Reshaping a minibinder against the nitroimidazole reductase NimA

The surface this binder covers on NimA, a Micrococcaceae protein of the pyridoxamine 5'-phosphate oxidase superfamily, has three main parts: a helix displaying histidines, a tryptophan and an arginine, a short histidine-glycine loop, and a stretch of strand containing a proline.

The target sequence: MSTESSPGRHEPEDQTHAVEDLDHHTCWQLLRSVSVGRLAVWVEDHPDIFPINYKVDHGTLVFRTAEGTKLQAATGGTPVALEADGINADTGVAWSVVIKGQAAPVQNPQEVMDTVGLLLFPWQAGKKEHFVRITPDTVTGRRFKVVPPQTWWTSLDDSTRSGLE

The starting minibinder, 64 residues long: DKRYRGKEYLKVRKELYPKALKKLKELGLPTDFQIDDAVEKEDGSFEIYVYFPKENKSAKIRVR

Predicted starting complex, target first:
Amino acid sequence: MSTESSPGRHEPEDQTHAVEDLDHHTCWQLLRSVSVGRLAVWVEDHPDIFPINYKVDHGTLVFRTAEGTKLQAATGGTPVALEADGINADTGVAWSVVIKGQAAPVQNPQEVMDTVGLLLFPWQAGKKEHFVRITPDTVTGRRFKVVPPQTWWTSLDDSTRSGLE
Amino acid sequence: DKRYRGKEYLKVRKELYPKALKKLKELGLPTDFQIDDAVEKEDGSFEIYVYFPKENKSAKIRVR
């Protein structure tokens, strides 16, 4: 039992620094656990990023947006990306999921009614909104441990306590 | 193994939905579900990940 002299065969003390690649199904589970993501789109000659409130609908994402340049840029045929992330406060484990794909208007709202339910409010006069579907080309996710804040602030802790009196 | 993407995924998902529903009924599993992912296996069957919103649980099923 003591004949295994290769200490590099495993390093159990250092596993907390690894970034884990997530399987596809775990990515979808994580995407359901939050409701806000960052949609990256190409606007004219520059990337832009907008927050969106999305729902997962059968391996796609659906969100509601107003008519305007953001809708036109997202659905104009160039690829989009959505990122969502979160952290489990009990374990300090964070995750990030990126979906790259195509965004298109939902032509028939009945296609999404089961997923969004009747969260749609009666329209007030003058408000028009559209549903947009992001259909994935790729789904990637990562999980990692977040470094506790105390380890970042050790020297500041001393100066902050004594300096503020 | 092959995962369909983009608009082809939407088409395949639509075709798989009634097959998944039938399989879930046979297994005694919930029938209010979403298809999250579908992978075509070398034998032509599909491995499908389904999500049950009311139960907040998932299952993996196989259909032809």

On the target, the helix supplies His24, His25, Trp28 and Arg32, the loop His58 and Gly59, and the strand Arg133 through Val139. Every structure and effect on binding described here is computed, not measured. Each variant makes one replacement in the working design, the best so far, and is compared with it.

The first variant is Tyr9→Phe, in the binder's first helix. The tyrosine rests on the target's Gly59 and hydrogen bonds to the His58 backbone. With this replacement, the predicted association is favored over the starting design. Phenylalanine keeps the Gly59 contact without the hydrogen bond, while the binder's Asp36 gains a bond to the Gly59 backbone and its Ile35 loses one to His58. The ring seems to be the useful part, and burying the hydroxyl may cost more than it returns. Phe9 joins the working design.

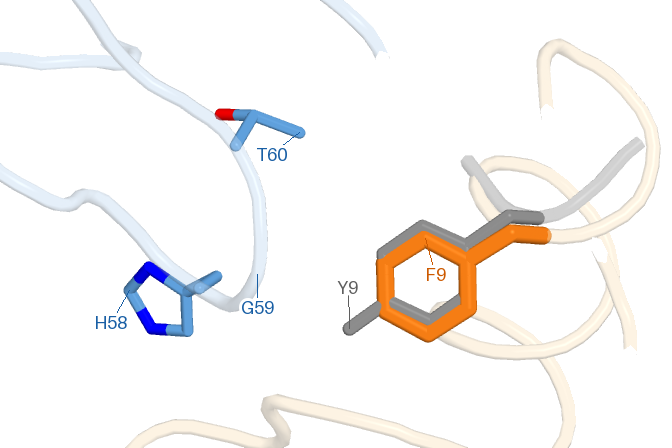
Tyr9→Phe, with the old side chain in gray, the new one in orange, and the target's His58, Gly59 and Thr60 in blue. Dashes in these pictures mark polar contacts in a single prediction; the discussion ignores those that don't recur across predictions.

Asp1→Ser changes the binder's opening loop residue, which has no lasting contact with the target. The computed verdict is neutral. Serine makes none either, which probably explains the indifference, and Asp1 stays.

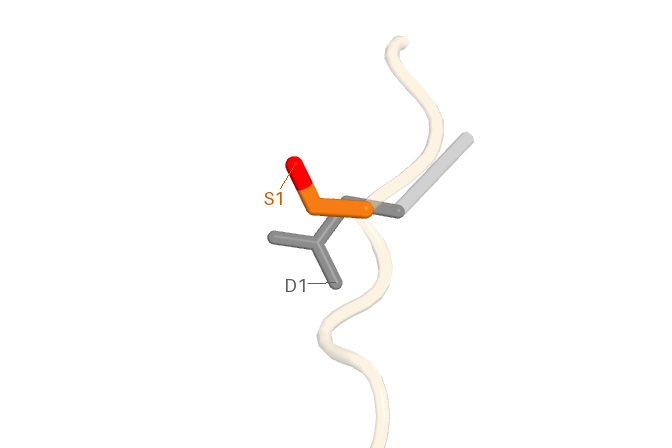
Asp1→Ser, with no target residue close enough to draw.

Phe9→Ser exchanges the ring lying on the target's Gly59 for a small polar group. With serine in place, the binder is predicted to hold the target more loosely. Serine finds no steady partner, the binder's Arg13 stops leaning on target His58, and its Asp36 loses the bond to Gly59. The ring likely both covers the loop and supports nearby contacts, and it is kept.

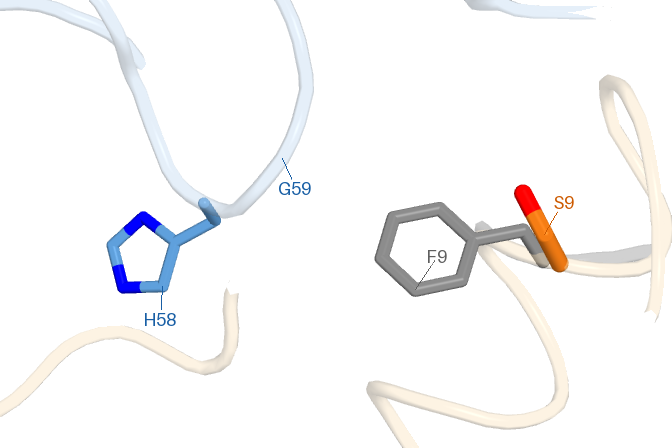
Phe9→Ser beside the target's His58 and Gly59.

Glu40→Gln removes a charge from the binder's first strand, at a position that does not engage the target. Modelled in the complex, this variant seems no different as a binder. The glutamine is equally uninvolved, so Glu40 remains.

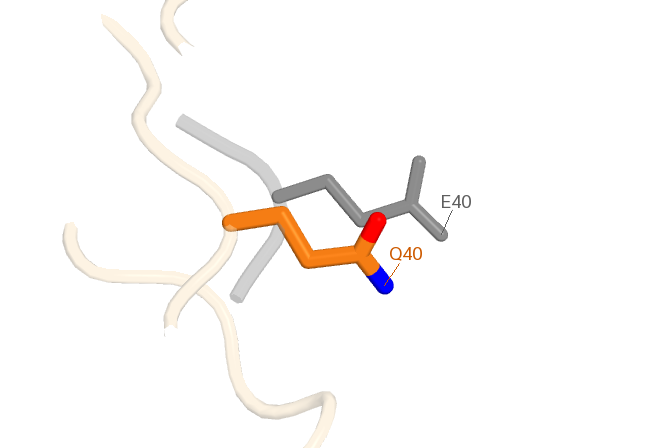
Glu40→Gln, with no target residue in drawing range.

Phe9→Trp puts a larger ring where phenylalanine meets the target's Gly59. The call is that predicted binding is flat. Tryptophan hydrogen bonds to the Gly59 backbone and reaches target Pro136. The binder's Gly6, Arg13 and Tyr17 also gain contacts, though its Asp36 loses the Gly59 bond. Either ring apparently serves, and extra contacts need not mean a better design. Phe9 stays.

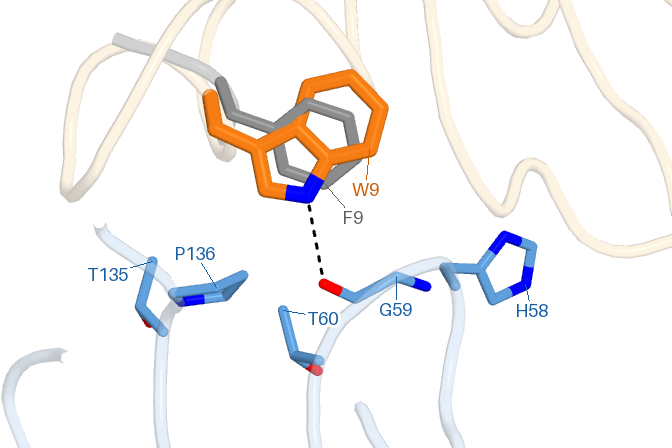
Phe9→Trp with the target's His58, Gly59, Thr60, Thr135 and Pro136.

Arg5→Met falls in the binder's opening loop, where arginine lies against the target's Asp137. For the binder carrying methionine, the modelled association is favored over the working design. The new side chain extends along target Pro136, Asp137 and Thr138. A flexible, nonpolar chain plausibly suits the proline ring and threonine methyl group better than a charged one does. Met5 is carried forward alongside Phe9.

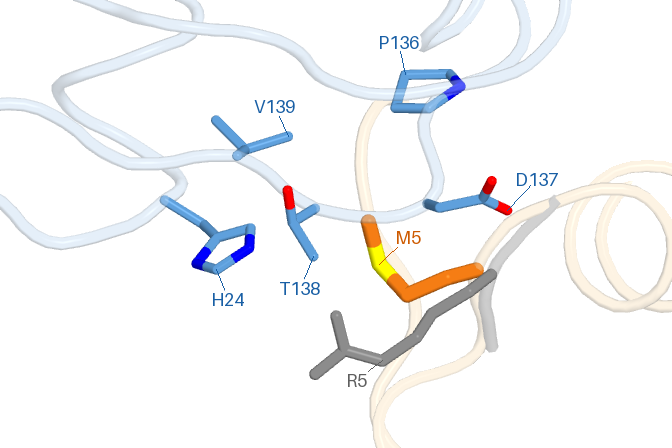
Arg5→Met with the target's His24 and Pro136 through Val139.

Asp1→Ser is now tried in the design containing Met5, where the aspartate still has no target partner. The predicted verdict is neutral. Serine also makes no contact, and although the binder's Arg13 no longer sits near the like charge of target Arg133, no benefit shows. Asp1 is retained.

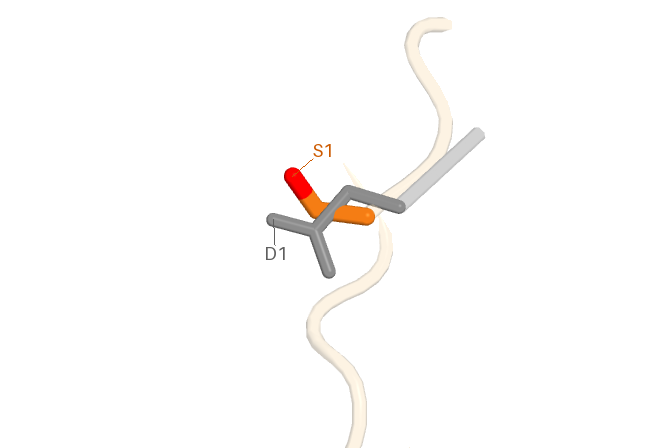
Asp1→Ser, with no target residue near enough to appear.

Gly6→Ala adds a methyl group to a binder loop residue whose backbone hydrogen bonds to that of the target's Pro136. Once alanine is in, the binder is expected to bind far more loosely. The backbone bond survives, so the contacts do not explain the drop. The loop may need a conformation, or a closeness of approach, that only glycine allows. Gly6 stays.

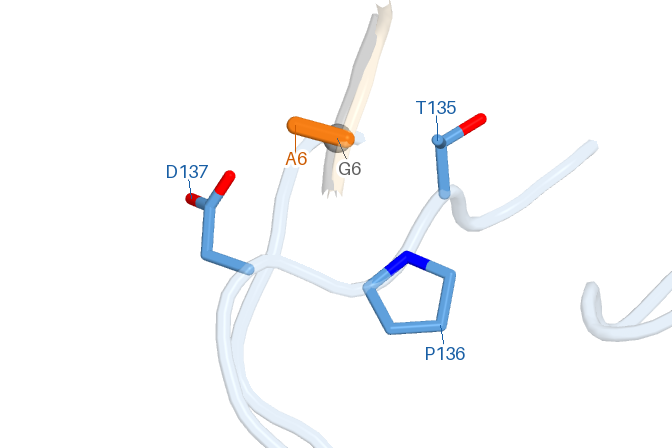
Gly6→Ala beside the target's Thr135, Pro136 and Asp137.

Asp37→Thr alters a residue of the binder's first strand that only grazes the target's His24. In the model, this variant appears to bind about as well as the working design. Threonine brushes His24 and Trp28, while binder Met5 reaches target His24 and binder Gln34 bonds to target Thr115. The position looks peripheral, and the replacement is not kept.

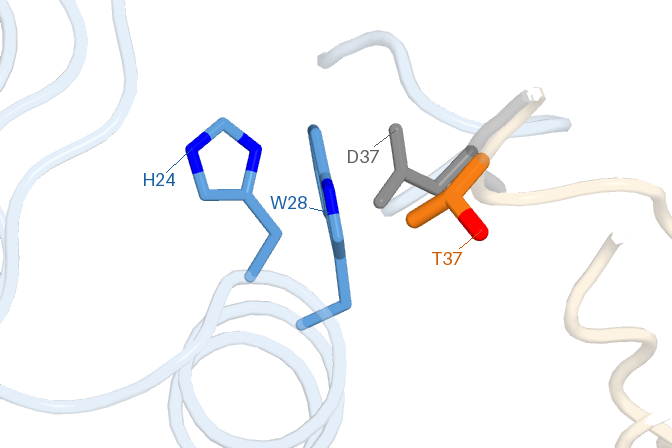
Asp37→Thr near the target's His24 and Trp28.

Ala59→Ile enlarges a residue in the binder's third strand that lightly meets the target's His25. Here the prediction is that binding is flat. Isoleucine makes no persistent contact, so the added bulk seems to find nothing to fill. The binder keeps Ala59.

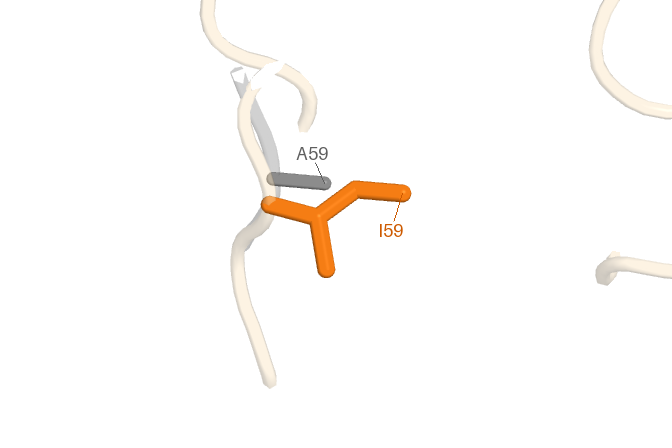
Ala59→Ile, with no target residue close enough to show.

Asp36→Glu lengthens an acid in the binder's first strand. The aspartate sits against the target's Trp28, forms a salt bridge with Arg32 and bonds to the Gly59 backbone. With glutamate, the computed association is on par with the working design. It keeps Trp28 and the salt bridge, trading Gly59 for packing and a hydrogen bond with target His25. Elsewhere, binder Gln34 loses its bond to Arg32, binder Ser58 leaves His25, and Met5 reaches His24. These changes seem to balance, and Asp36 stays.

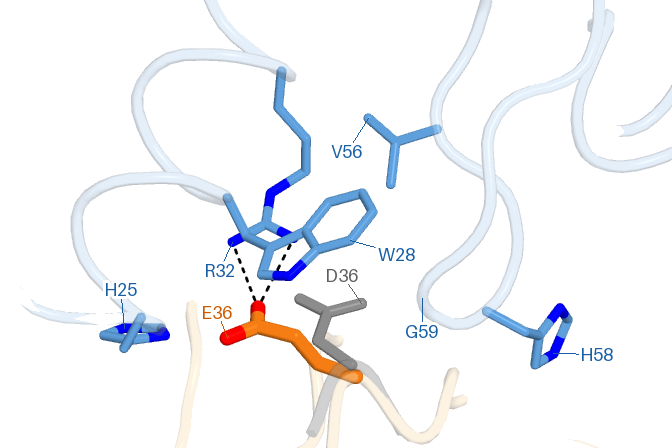
Asp36→Glu among target residues including His25, Trp28, Arg32 and Gly59.

Met5→Glu places an acid where methionine spans the target's Pro136, Asp137 and Thr138. The modelled verdict is a loss. Glutamate touches only Asp137, and the binder's Ser58 comes away from target His25. Reduced packing is the likely cause, perhaps compounded by bringing two acids together. Met5 remains.

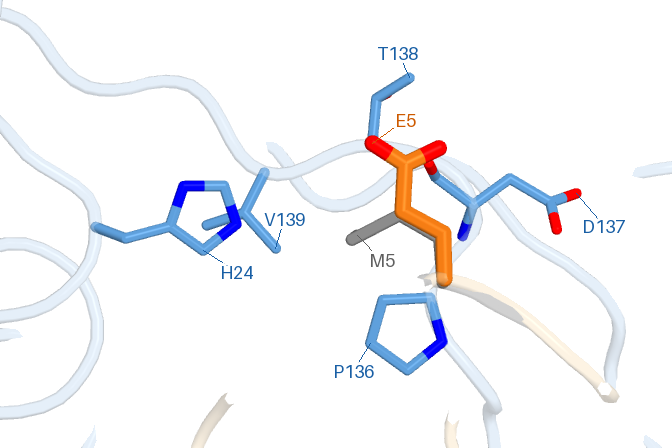
Met5→Glu with the target's His24 and Pro136 through Val139.

Met5→Lys brings a positive charge to the same stretch of target strand that methionine covers. With lysine there, the binder is predicted to attach more loosely. It too touches only Asp137, and the Ser58 contact is again lost. Since either charge falls short, nonpolar coverage seems to matter more than pairing with the aspartate. Met5 is kept.

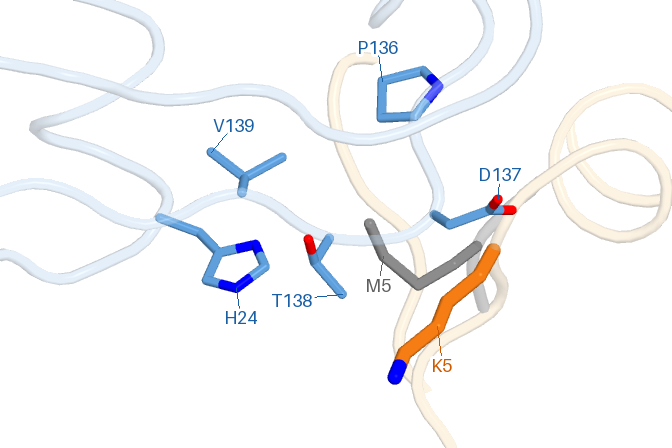
Met5→Lys beside the target's His24, Pro136, Asp137, Thr138 and Val139.

Arg3→Ser shortens a binder loop residue that leans on the target's His24. Modelled with the target, this variant looks like a weaker binder. Serine has no steady contact, suggesting that arginine's length is what lets it reach the histidine ring. Arg3 stays.

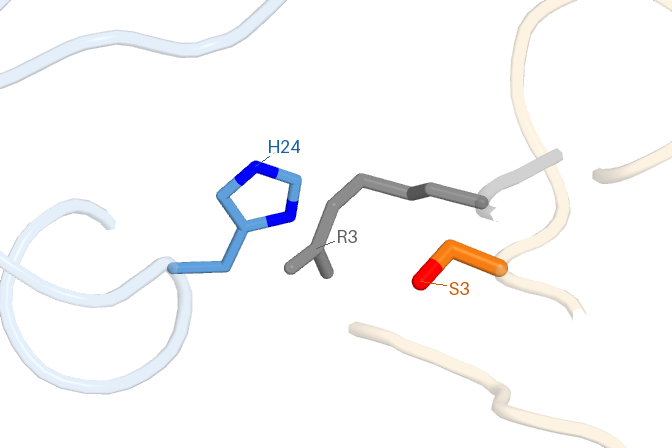
Arg3→Ser with the target's His24.

Gln34→Tyr is in the binder's first strand, where glutamine lies against the target's His58 and hydrogen bonds to both its backbone and Arg32. The call is that predicted binding is sharply down. Tyrosine still contacts His58 and gains a bond to target Thr115, but loses both original hydrogen bonds. A compact amide can donate and accept at once, linking the target's loop and helix in a way the bulky ring probably cannot. Gln34 is retained.

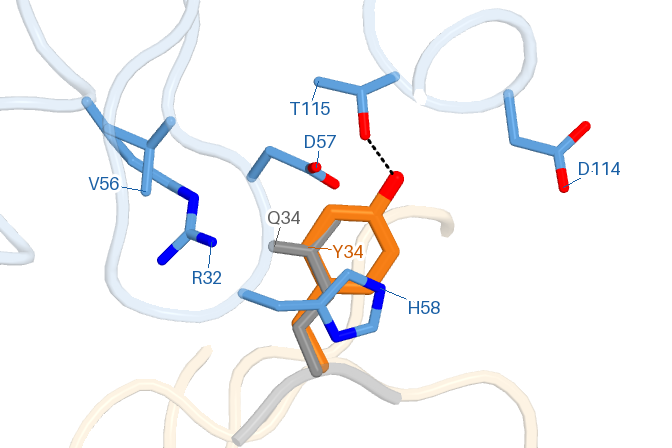
Gln34→Tyr among target residues including Arg32, His58 and Thr115.

Asp36→Thr puts a neutral, branched residue in place of the acid that engages the target's Trp28, Arg32 and Gly59. For this binder, the predicted association is disfavored relative to the working design. Threonine only skims those residues and His24, and the salt bridge is gone. The contacts of binder Met5, Gln34 and Ser58 change just as they do with glutamate, which points to the missing charge and packing at position 36 itself. Asp36 remains.

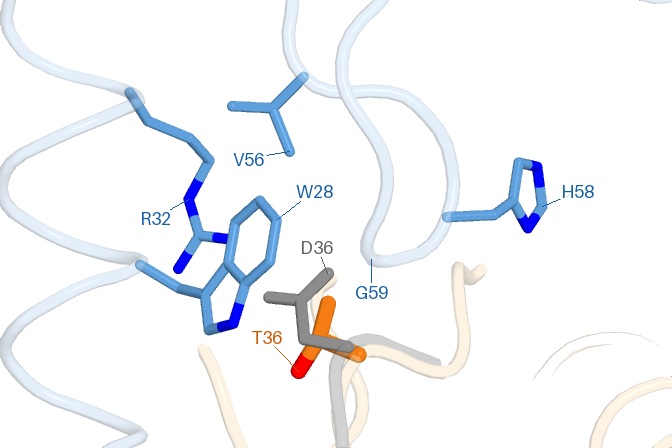
Asp36→Thr with the target's Trp28, Arg32, Val56, His58 and Gly59.

Arg13→Lys swaps one basic residue for another in the binder's first helix. Arginine rests against the target's His58 and bonds to its backbone, near the like charge of Arg133. The computed verdict is a loss. Lysine keeps the hydrogen bond and avoids Arg133, but gives up the packing. Arginine's flat guanidinium group may gain more against the histidine than the repulsion costs. Arg13 stays.

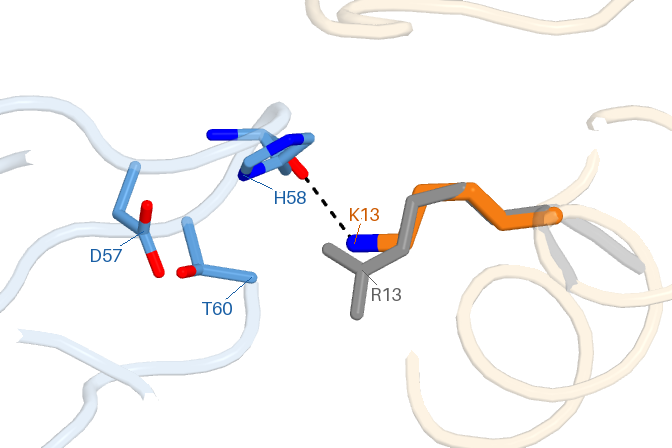
Arg13→Lys beside the target's Asp57, His58 and Thr60.

Tyr51→Arg changes a residue in the binder's second strand that lies against the target's Arg32. With this replacement made, the binder is expected to hold on far more loosely. The new arginine still contacts Arg32, but now sets two positive charges side by side. Repulsion has probably replaced a favorable pairing of aromatic ring and cation. Tyr51 is kept.

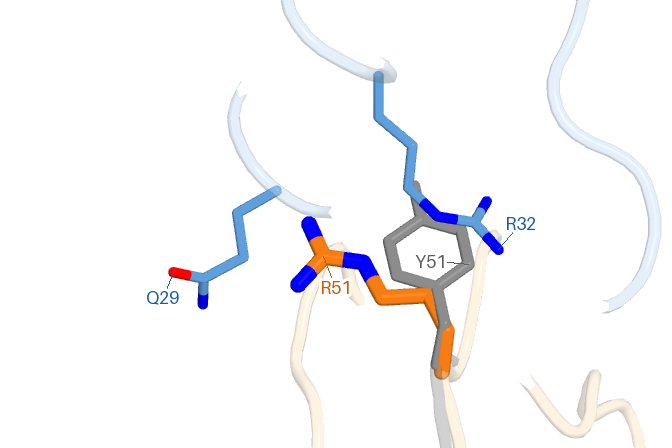
Tyr51→Arg with the target's Gln29 and Arg32.

Met5→Gln offers a neutral polar chain of similar length where methionine meets the target's Pro136, Asp137 and Thr138. In the modelled complex, this variant seems a weaker binder. Glutamine touches Asp137 and bonds to its backbone, but loses both flanking residues. A hydrogen bond apparently does not make up for nonpolar coverage, so Met5 stays.

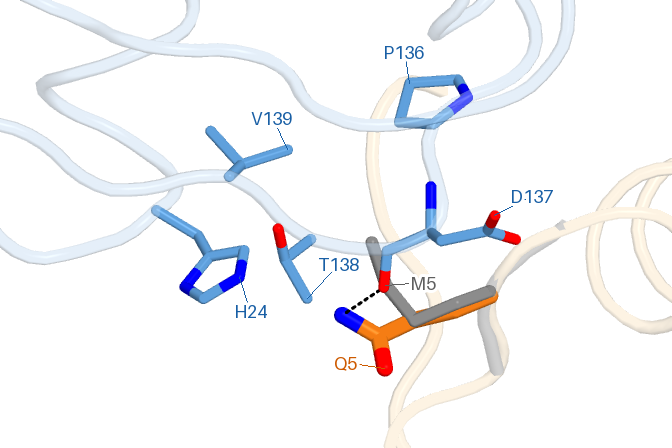
Met5→Gln with the target's His24 and Pro136 through Val139.

The best design overall carries Tyr9→Phe and Arg5→Met. It is predicted to bind far better than the starting design, and its interface is modelled with confidence.

Its sequence: DKRYMGKEFLKVRKELYPKALKKLKELGLPTDFQIDDAVEKEDGSFEIYVYFPKENKSAKIRVR

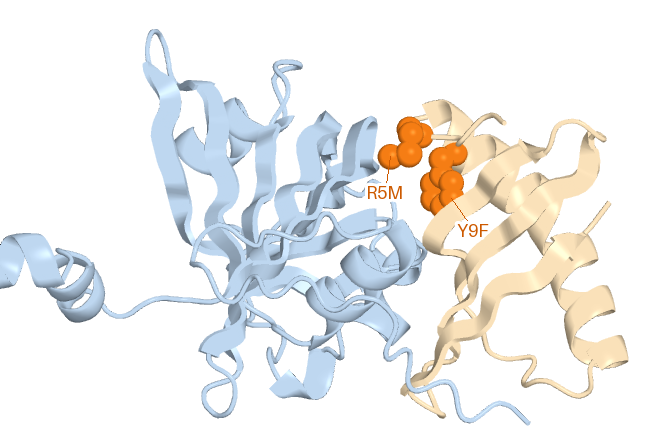
The whole final complex, with the target in pale blue, the binder in pale orange, and the Met5 and Phe9 side chains as orange spheres.

Along the target's strand, the predictions favor a flexible nonpolar side chain at binder position 5, where methionine outdoes arginine, lysine, glutamate and glutamine, followed by glycine at position 6. Over the target's His58 and Gly59 loop, they favor phenylalanine or tryptophan at binder position 9, arginine at 13 and glutamine at 34. Against the target's helix, they favor the reach of binder Arg3 toward His24, and around Arg32 an acid of either length at binder position 36 and the aromatic Tyr51. The binder's Leu10, Ile35, Tyr49 and Ser58 also contact the target, but their preferences are untested.

The largest predicted penalties come from adding a methyl group at position 6, putting tyrosine at 34 and facing the target's Arg32 with an arginine at 51. Small polar residues at binder positions 3, 9 and 36 are also best avoided, while the replacements tried at 1, 37, 40 and 59, on the rim or away from the interface, make little predicted difference.